Student: The target is a putative pre-16S rRNA nuclease from the Bacteroidota/Chlorobiota group, and the site is a mostly helical surface bordered by a strand.

The target sequence is: MNHNKENNNKYPGVRIGSIDYGLKRVGFAVCDEFHITITPKKVFDRNSVNFWNDLLDTFVNERIGLLVVGLPLRLKGENKNILNEVESFIKELKTKSDIEIRKFDESYSTIKSVVTMLEIGTKKRKRAEKGNKDKIAAAIILRDFLQELELL

The starting minibinder, of 70 residues, is: MMSNRELFNKVFEELKKEDEEFYNSLDKEGQEELYKFLSDAGLALQYFGVDDEEFKEEMKEFFKKFKASQ

Computed backbone of the complex, before any changes:
């Protein structure tokens, strides 16, 4: 339990977006300018001819001033290719936008195990569109980022 | 009427009481892992829009899964 009496908000009044990057789908979540409400917002098809236009339009429409990109740094089996793909995505994004980007370490995330278990339990829940797990993962990345900022 | 955070906190305390022997068998790191795992599950359940009864039911299943993984 963290008891932070000081307001160390480094992004006052800034709406923050987050990315769960994948080779097929990119999940996106956003929070409000007070950092209270996190919304799993959208899933992009990475292979769409419209991917970049749709992504950049979303940043504008959601009025984000900071983008958090998750890094899966503790991959079992030494899958360095996805890390390279995330870094390439960031480099290309920087050629297309001036948005501030923060990388966030996902090493202790259980999100993929969690969302898989929930998908298996379909009997009691409306199953949403393919890709719901990707935007939920982005929302959890954003929550973890916001929590770390309060600690720092 | 309870907020999502209040519901999670209530359910987490109930699960700890349900199996105090298991919870206390975990070291500090293990207790933090359990908290994080169930916190992620709770947030995901919220985003799927489950009601309070389903939330409690599913959280019990996640707790069982965590115990089985130890």
């Amino acid at each position: 339990m963290n008891h932070n009496k000081e307001n160390n908000n480094k992004y006052p009044g800034v709406r923050i977006g987050s990315i769960d990057y994948g080779l097929k789908r990119v999940g996106f979540a956003v929070c409000d300018e007070f950092h209270i409400t996190i919304t799993p917002k959208k899933v992009f098809d990475r292979n769409s001819v419209n991917f970049w236009n749709d992504l950049l339009d979303t940043f504008v429409n959601e009025r984000i001033g900071l983008l958090v990109v998750g890094l899966p740094l503790r991959l079992k089996g030494e899958n360095k290719n996805i890390l390279n793909e995330v870094e390439s995505f960031i480099k290309e994004l920087k050629t297309k936008s001036d948005i501030e980007i923060r990388k966030f370490d996902e090493s202790y995330s259980t999100i993929k195990s969690v969302v898989t278990m929930l998908e298996i339990g379909t009997k009691k829940r409306k199953r949403a569109e393919k890709g719901n797990k990707d935007k939920i993962a982005a929302a959890i990345i954003l929550r973890d980022f916001l929590q770390e900022l309060e600690l720092l | 009427m309870m907020s999502n955070r209040e519901l999670f906190n209530k359910v987490f305390e109930e699960l700890k009481k349900e199996d105090e022997e298991f919870y206390n068998s975990l070291d500090k790191e293990g207790q933090e892992e359990l908290y994080k795992f169930l916190s992620d599950a709770g947030l995901a359940l919220q985003y799927f829009g489950v009601d309070d009864e389903e939330f409690k039911e599913e959280m019990k299943e996640f707790f069982k899964k965590f115990k089985a993984s130890q």

How do they meet?

Tutor: Through binder helices 3 and 4. Their nonpolar side chains cover target Val114, Met117, Leu118, Ile136 and Ile140, while charged ones pair with target Lys124, Arg125, Arg143 and Asp144. Every structure here is predicted, and every binding outcome is computed, not measured.

Student: What happens with p.Asp40Met and p.Glu57Trp in the binder?

Tutor: Asp40 forms a salt bridge with target Arg143, hydrogen-bonds to Thr110 and touches Ile140, while Glu57 pairs with target Lys124. The mutant is far inferior by the score. It cannot be placed reliably on the target, so the loss of salt bridges is only a plausible cause.

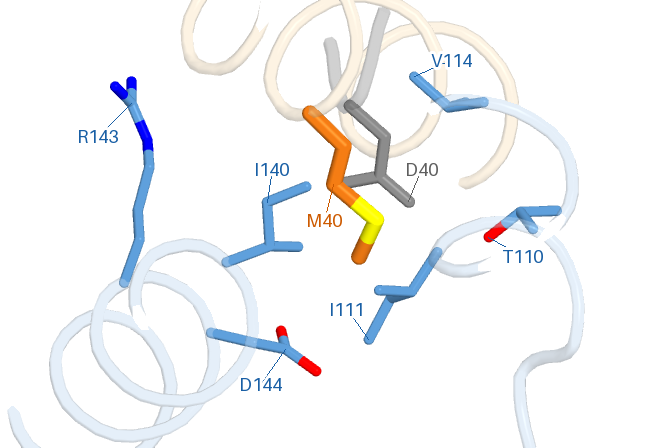
Binder p.Asp40Met is shown near target Thr110 and Arg143, with the old side chain gray, the new one orange and target residues blue. Each close-up shows one of several predicted models, with close polar atoms joined by dashes; only those that persist from model to model count as bonds in the text.

Student: And p.Leu45Phe with p.Glu54Asp?

Tutor: Leu45 rests on target Leu118, and Glu54 touches target Lys124 and pairs with Arg125. This is expected to be a weaker binder. Its position is uncertain; the ring may be too bulky or the acid too short.

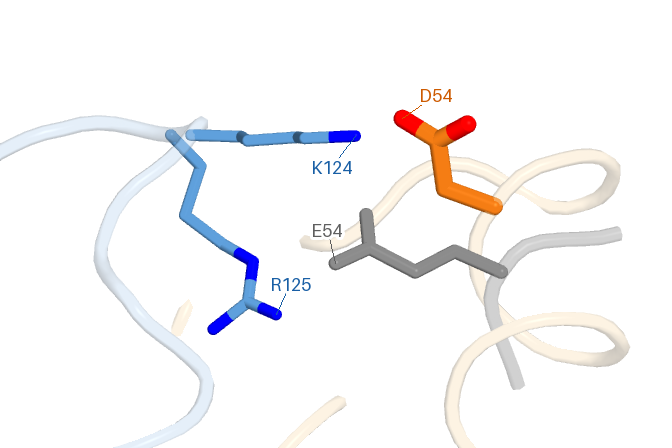
Binder p.Glu54Asp is shown with target Lys124 and Arg125.

Student: What about p.Lys36Ala with p.Glu54Lys?

Tutor: Lys36 forms a salt bridge with target Asp144, though near the like-charged Arg143, and Glu54 pairs with target Arg125. The step is expected to reduce affinity greatly. No dependable complex emerges, and either disrupted charge pair could be responsible.

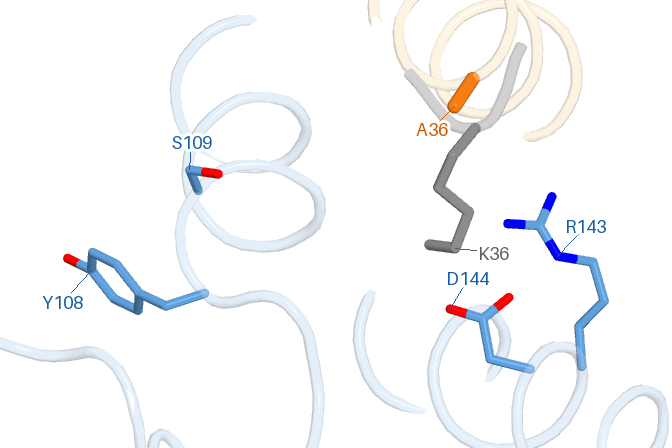
Binder p.Lys36Ala is shown with target Arg143 and Asp144.

Student: What does p.Lys65Gly do?

Tutor: Lys65, in helix 4, lies against target Met117. The score hardly moves, so the starting design stays. Glycine only grazes Met117, suggesting that this contact contributes little.

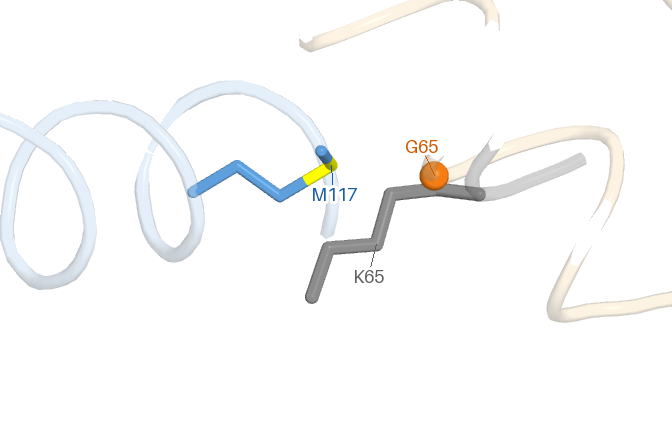
Binder p.Lys65Gly is shown with target Met117.

Student: How do p.Leu43Phe and p.Phe48Leu fare together?

Tutor: In helix 3, Leu43 touches target Ile140 and Arg143, and Phe48 touches target Leu118 and Ile136. The pair is superior by the score and becomes the best design so far. Both positions keep those partners, and Phe43 also reaches target Ala139. Binder Ser39 gains a backbone hydrogen bond with target Arg143, although binder Tyr47 loses its bond to target Ile38. The ring may fill its patch better, but the two mutations cannot be credited separately.

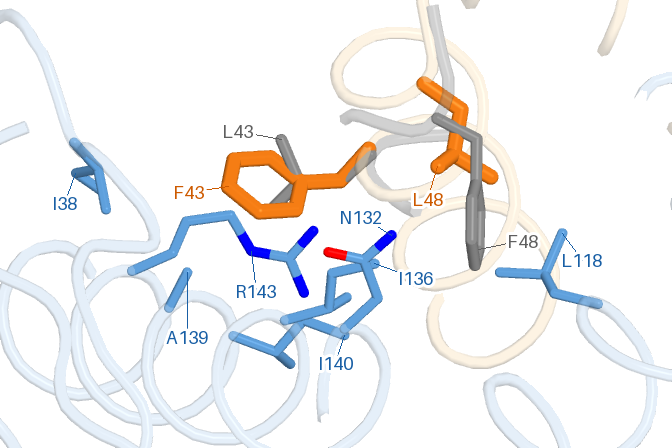
Binder p.Leu43Phe and p.Phe48Leu are shown with target Leu118, Ile136, Ala139, Ile140 and Arg143.

Student: From there, what about p.Phe43Trp and p.Tyr47Val?

Tutor: Phe43 covers target Ala139, Ile140 and Arg143, and Tyr47 meets target Pro40 and Ile136. A much weaker binder is expected. Those contacts persist and tryptophan adds target Ile38, but binder Ser39 loses its backbone hydrogen bond and binder Asp40 leaves target Ile140. Perhaps the larger ring displaces the helix, or valine, a poor helix former, unsettles it.

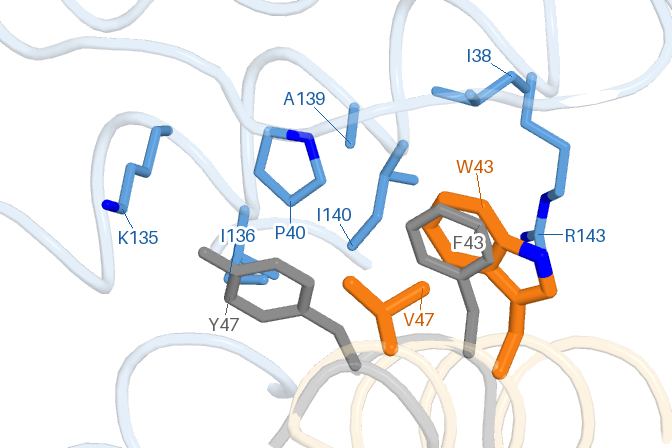
Binder p.Phe43Trp and p.Tyr47Val are shown with target Ile38, Pro40, Ile136 and Ile140.

Student: And p.Asp40Met with p.Phe43Asp?

Tutor: Asp40 now touches target Val114 and Ile140 and pairs with Arg143, beside the patch under Phe43. This design is inferior by the score. Asp43 takes over the salt bridge but abandons target Ala139 and Ile140. Met40 meets target Ser107, Thr110, Ile111 and Ile140, while binder Lys36 loses target Asp144. The new contacts probably do not repay those losses.

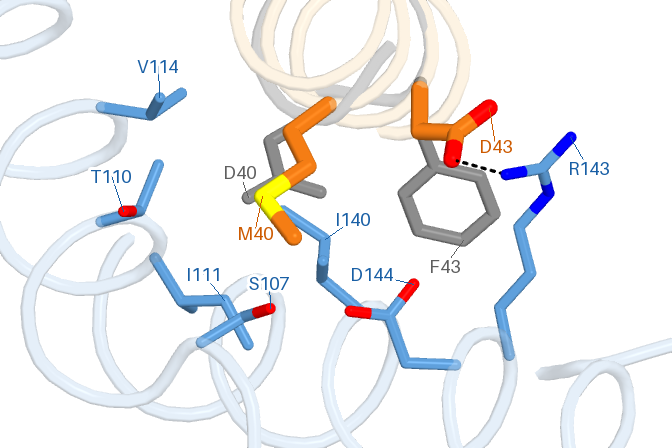
Binder p.Asp40Met and p.Phe43Asp are shown with target Thr110, Ile140 and Arg143.

Student: What comes of p.Asn4Arg and p.Glu33Leu?

Tutor: Neither Asn4, in helix 1, nor Glu33, in helix 3, has a steady target contact. Together the mutations are expected to enhance affinity, and both are carried forward. Arg4 has no lasting partner and Leu33 just brushes target Thr110. Binder Tyr47 regains its hydrogen bond to target Ile38 but leaves Ile136. These contacts do not clearly explain the gain.

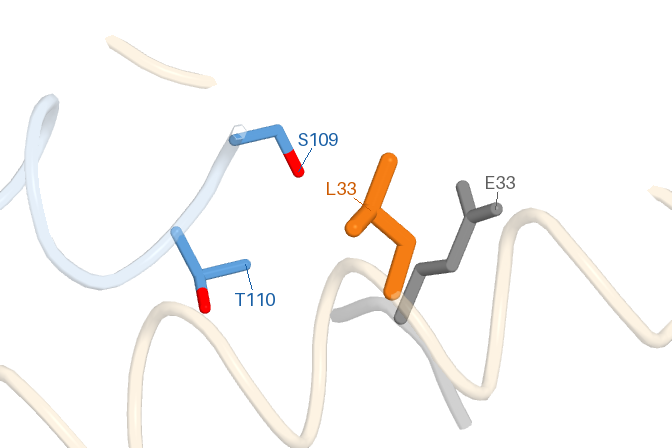
Binder p.Glu33Leu is shown with target Ser109 and Thr110.

Student: What about p.Glu54Lys alone?

Tutor: In the best design so far, Glu54 has no persistent target partner. Predicted affinity is about unchanged, and the mutation is not kept. Lysine finds no partner either, which may be why the reversed charge is tolerated.

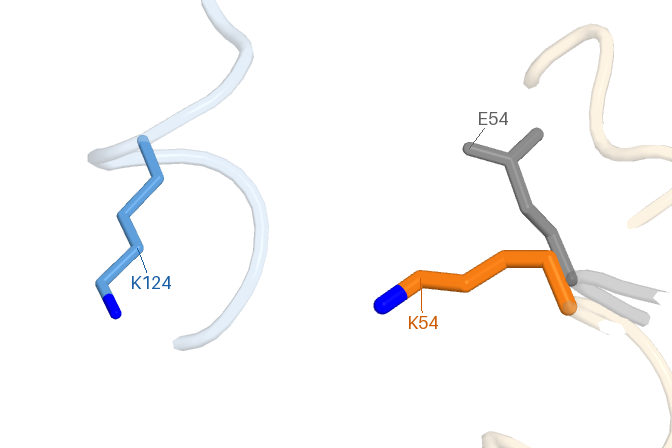
Binder p.Glu54Lys is shown with target Lys124.

Student: And p.Lys65His?

Tutor: Lys65 still leans on target Met117. The two designs are comparable by the score, so lysine stays. Histidine makes the same contact, consistent with an undemanding position.

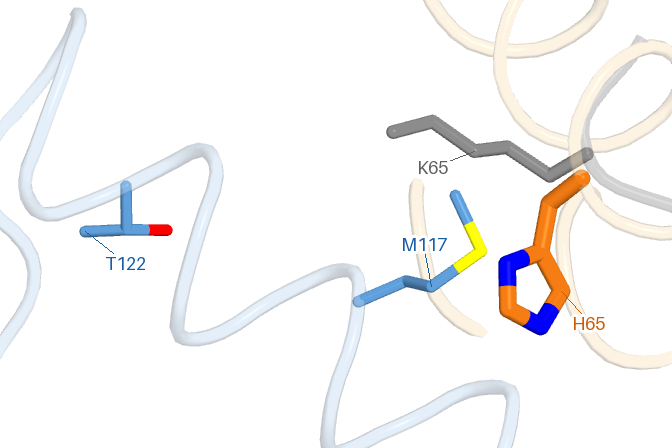
Binder p.Lys65His is shown with target Met117 and Thr122.

Student: How does p.Tyr47Leu turn out?

Tutor: Tyr47 touches Ile38 and Pro40 on the target's strand and hydrogen-bonds to the Ile38 backbone. The mutant is expected to be a stronger binder and becomes the best design so far. Leu47 keeps only Pro40, while binder Leu48 regains contact with target Ile136. Leucine suits a helix and may let its neighbor settle closer, outweighing the lost hydrogen bond.

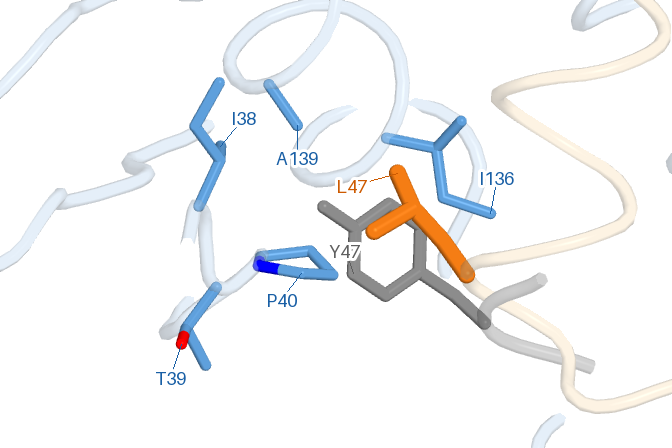
Binder p.Tyr47Leu is shown with target Ile38, Pro40 and Ile136.

Student: What does p.Phe43Val do?

Tutor: Phe43 now spans target Ile38, Ala139, Ile140 and Arg143. By the score, valine is far inferior. It reaches only Arg143, and binder Ser39 trades its backbone hydrogen bond with that arginine for another hydrogen bond. As a lone mutation, this suggests that the ring's coverage of the nonpolar patch matters.

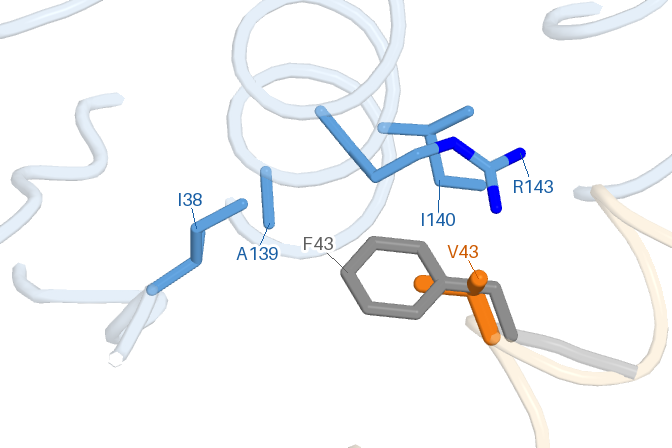
Binder p.Phe43Val is shown with target Ile38, Ala139, Ile140 and Arg143.

Student: And p.Lys36Gly?

Tutor: Lys36 pairs with target Asp144, close to Arg143. Replacing it is expected to reduce affinity sharply. Glycine makes no steady contact, so the lost salt bridge is a likely cause, though glycine can also loosen a helix. The earlier step containing helix-friendly alanine here fits a role for the charge.

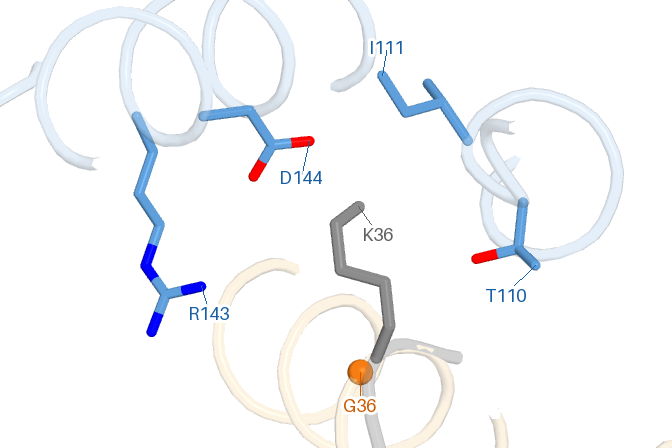
Binder p.Lys36Gly is shown with target Arg143 and Asp144.

Student: What about p.Lys56Arg?

Tutor: Lys56, in helix 4, has no regular contact with the target. The score is essentially level, and the mutation is not adopted. Binder Ser39 gains a hydrogen bond to target Arg143, but Arg56 itself stays unengaged, so this swap of like charges probably matters little.

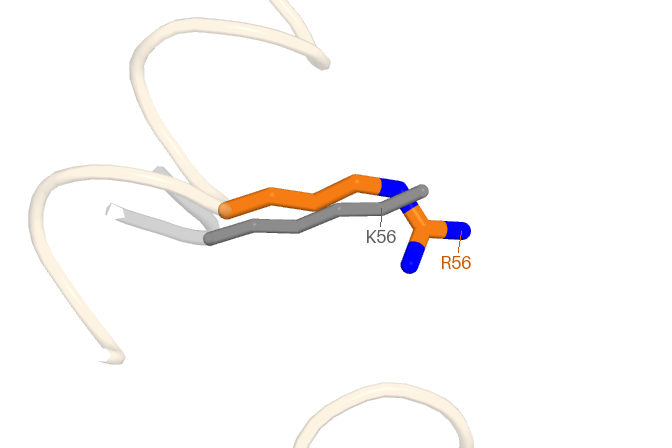
Binder p.Lys56Arg is shown, with no target residue near enough to draw.

Student: And p.Leu38Met?

Tutor: Binder Leu38 sits in helix 3 without steadily touching the target. Similar affinity is expected, so leucine remains. Methionine also stays out of the interface and presumably serves the same nonpolar role.

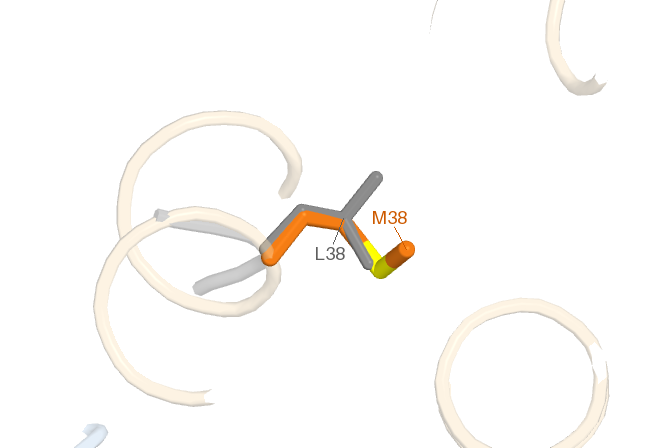
Binder p.Leu38Met is shown, with no target residue within drawing range.

Student: What happens with p.Phe37Tyr and p.Glu54Leu?

Tutor: Phe37 lies on target Thr110 and Val114, and in this design Glu54 again pairs with target Arg125. The result is expected to be a weaker binder. Tyr37 adds target Ser113, while Leu54 loses the salt bridge and only skims target Thr122. Either that loss or a poorly accommodated hydroxyl could be the cost, although position 54 tolerates lysine in an earlier design.

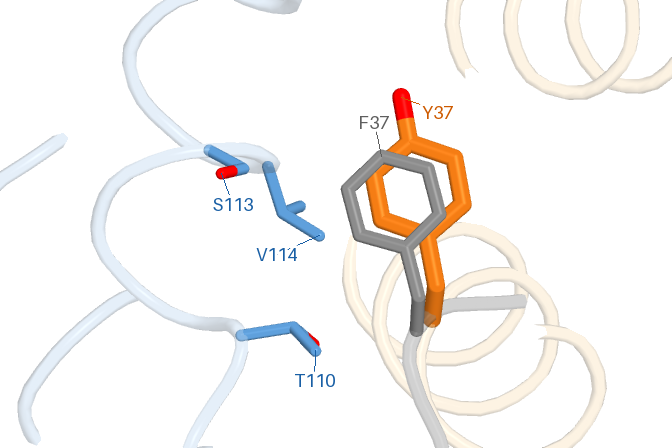
Binder p.Phe37Tyr is shown with target Thr110, Ser113 and Val114.

Student: How about p.Lys28Glu with p.Lys65Ala?

Tutor: Lys28 has no stable target partner, and Lys65 touches target Met117. The step is neutral by the score, and neither mutation is kept. Glu28 remains unengaged and alanine still meets Met117, again suggesting that position 65 needs no long side chain.

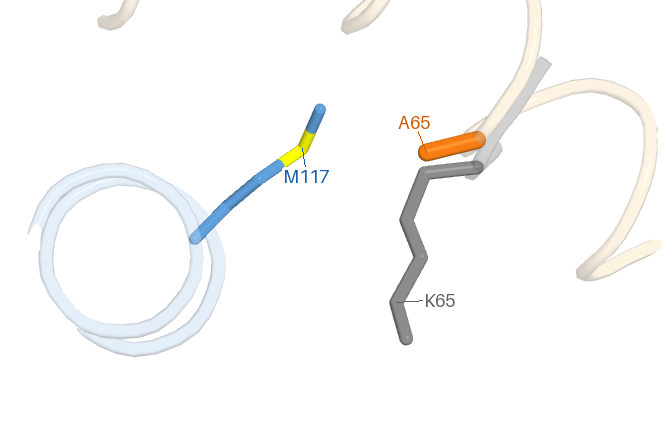
Binder p.Lys65Ala is shown with target Met117.

Student: And p.Phe43Val with p.Glu58Lys?

Tutor: Phe43 covers target Ile38, Ala139, Ile140 and Arg143, while Glu58 forms a salt bridge with target Arg125. This combination is expected to reduce affinity greatly. Val43 retains only Arg143, and Lys58 has no steady contact. Valine alone already brings a large drop, so the cost of the charge reversal is unclear.

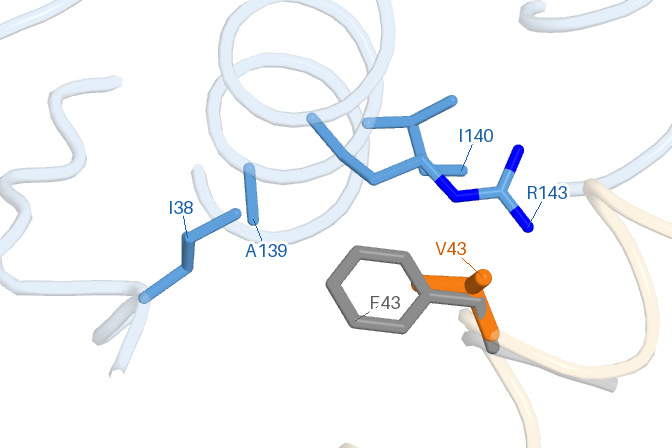
Binder p.Phe43Val is shown beside target Ile38, Ala139, Ile140 and Arg143.

Student: Which design is best overall?

Tutor: The one carrying p.Asn4Arg, p.Glu33Leu, p.Leu43Phe, p.Tyr47Leu and p.Phe48Leu. It is far superior to the start by the score, and its interface is confidently predicted.

Its sequence is: MMSRRELFNKVFEELKKEDEEFYNSLDKEGQELLYKFLSDAGFALQLLGVDDEEFKEEMKEFFKKFKASQ

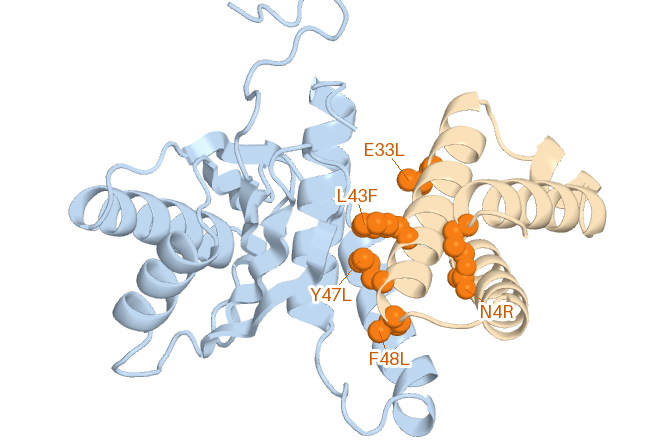
The final complex is shown with the target pale blue, the binder pale orange and side chains that differ from the start as orange spheres.

Student: So what does this target want from a binder?

Tutor: The predictions favor a nonpolar helical face flanked by complementary charges. Single mutations support three binder residues: Phe43, whose ring spans target Ile38, Ala139, Ile140 and Arg143; Lys36, a positive charge beside target Asp144; and Leu47, preferred to tyrosine against target Pro40.

Binder Phe37, Leu45, Leu48 and Phe62 complete the face over target Val114, Met117, Leu118 and Ile136. Among the binder's acids, Asp40 meets target Arg143, and Glu54 and Glu58 meet target Arg125. The individual worth of these contacts is less certain. Binder positions 28, 38, 56 and 65 tolerate the substitutions tried.

The predictions argue against valine at binder position 43 and glycine at 36. From paired mutations only, they also caution against tryptophan or aspartate at 43, methionine at 40, phenylalanine at 45 and tyrosine at 37. They favor side chains that fit while preserving their neighbors' interactions, since extra contacts alone do not ensure a gain.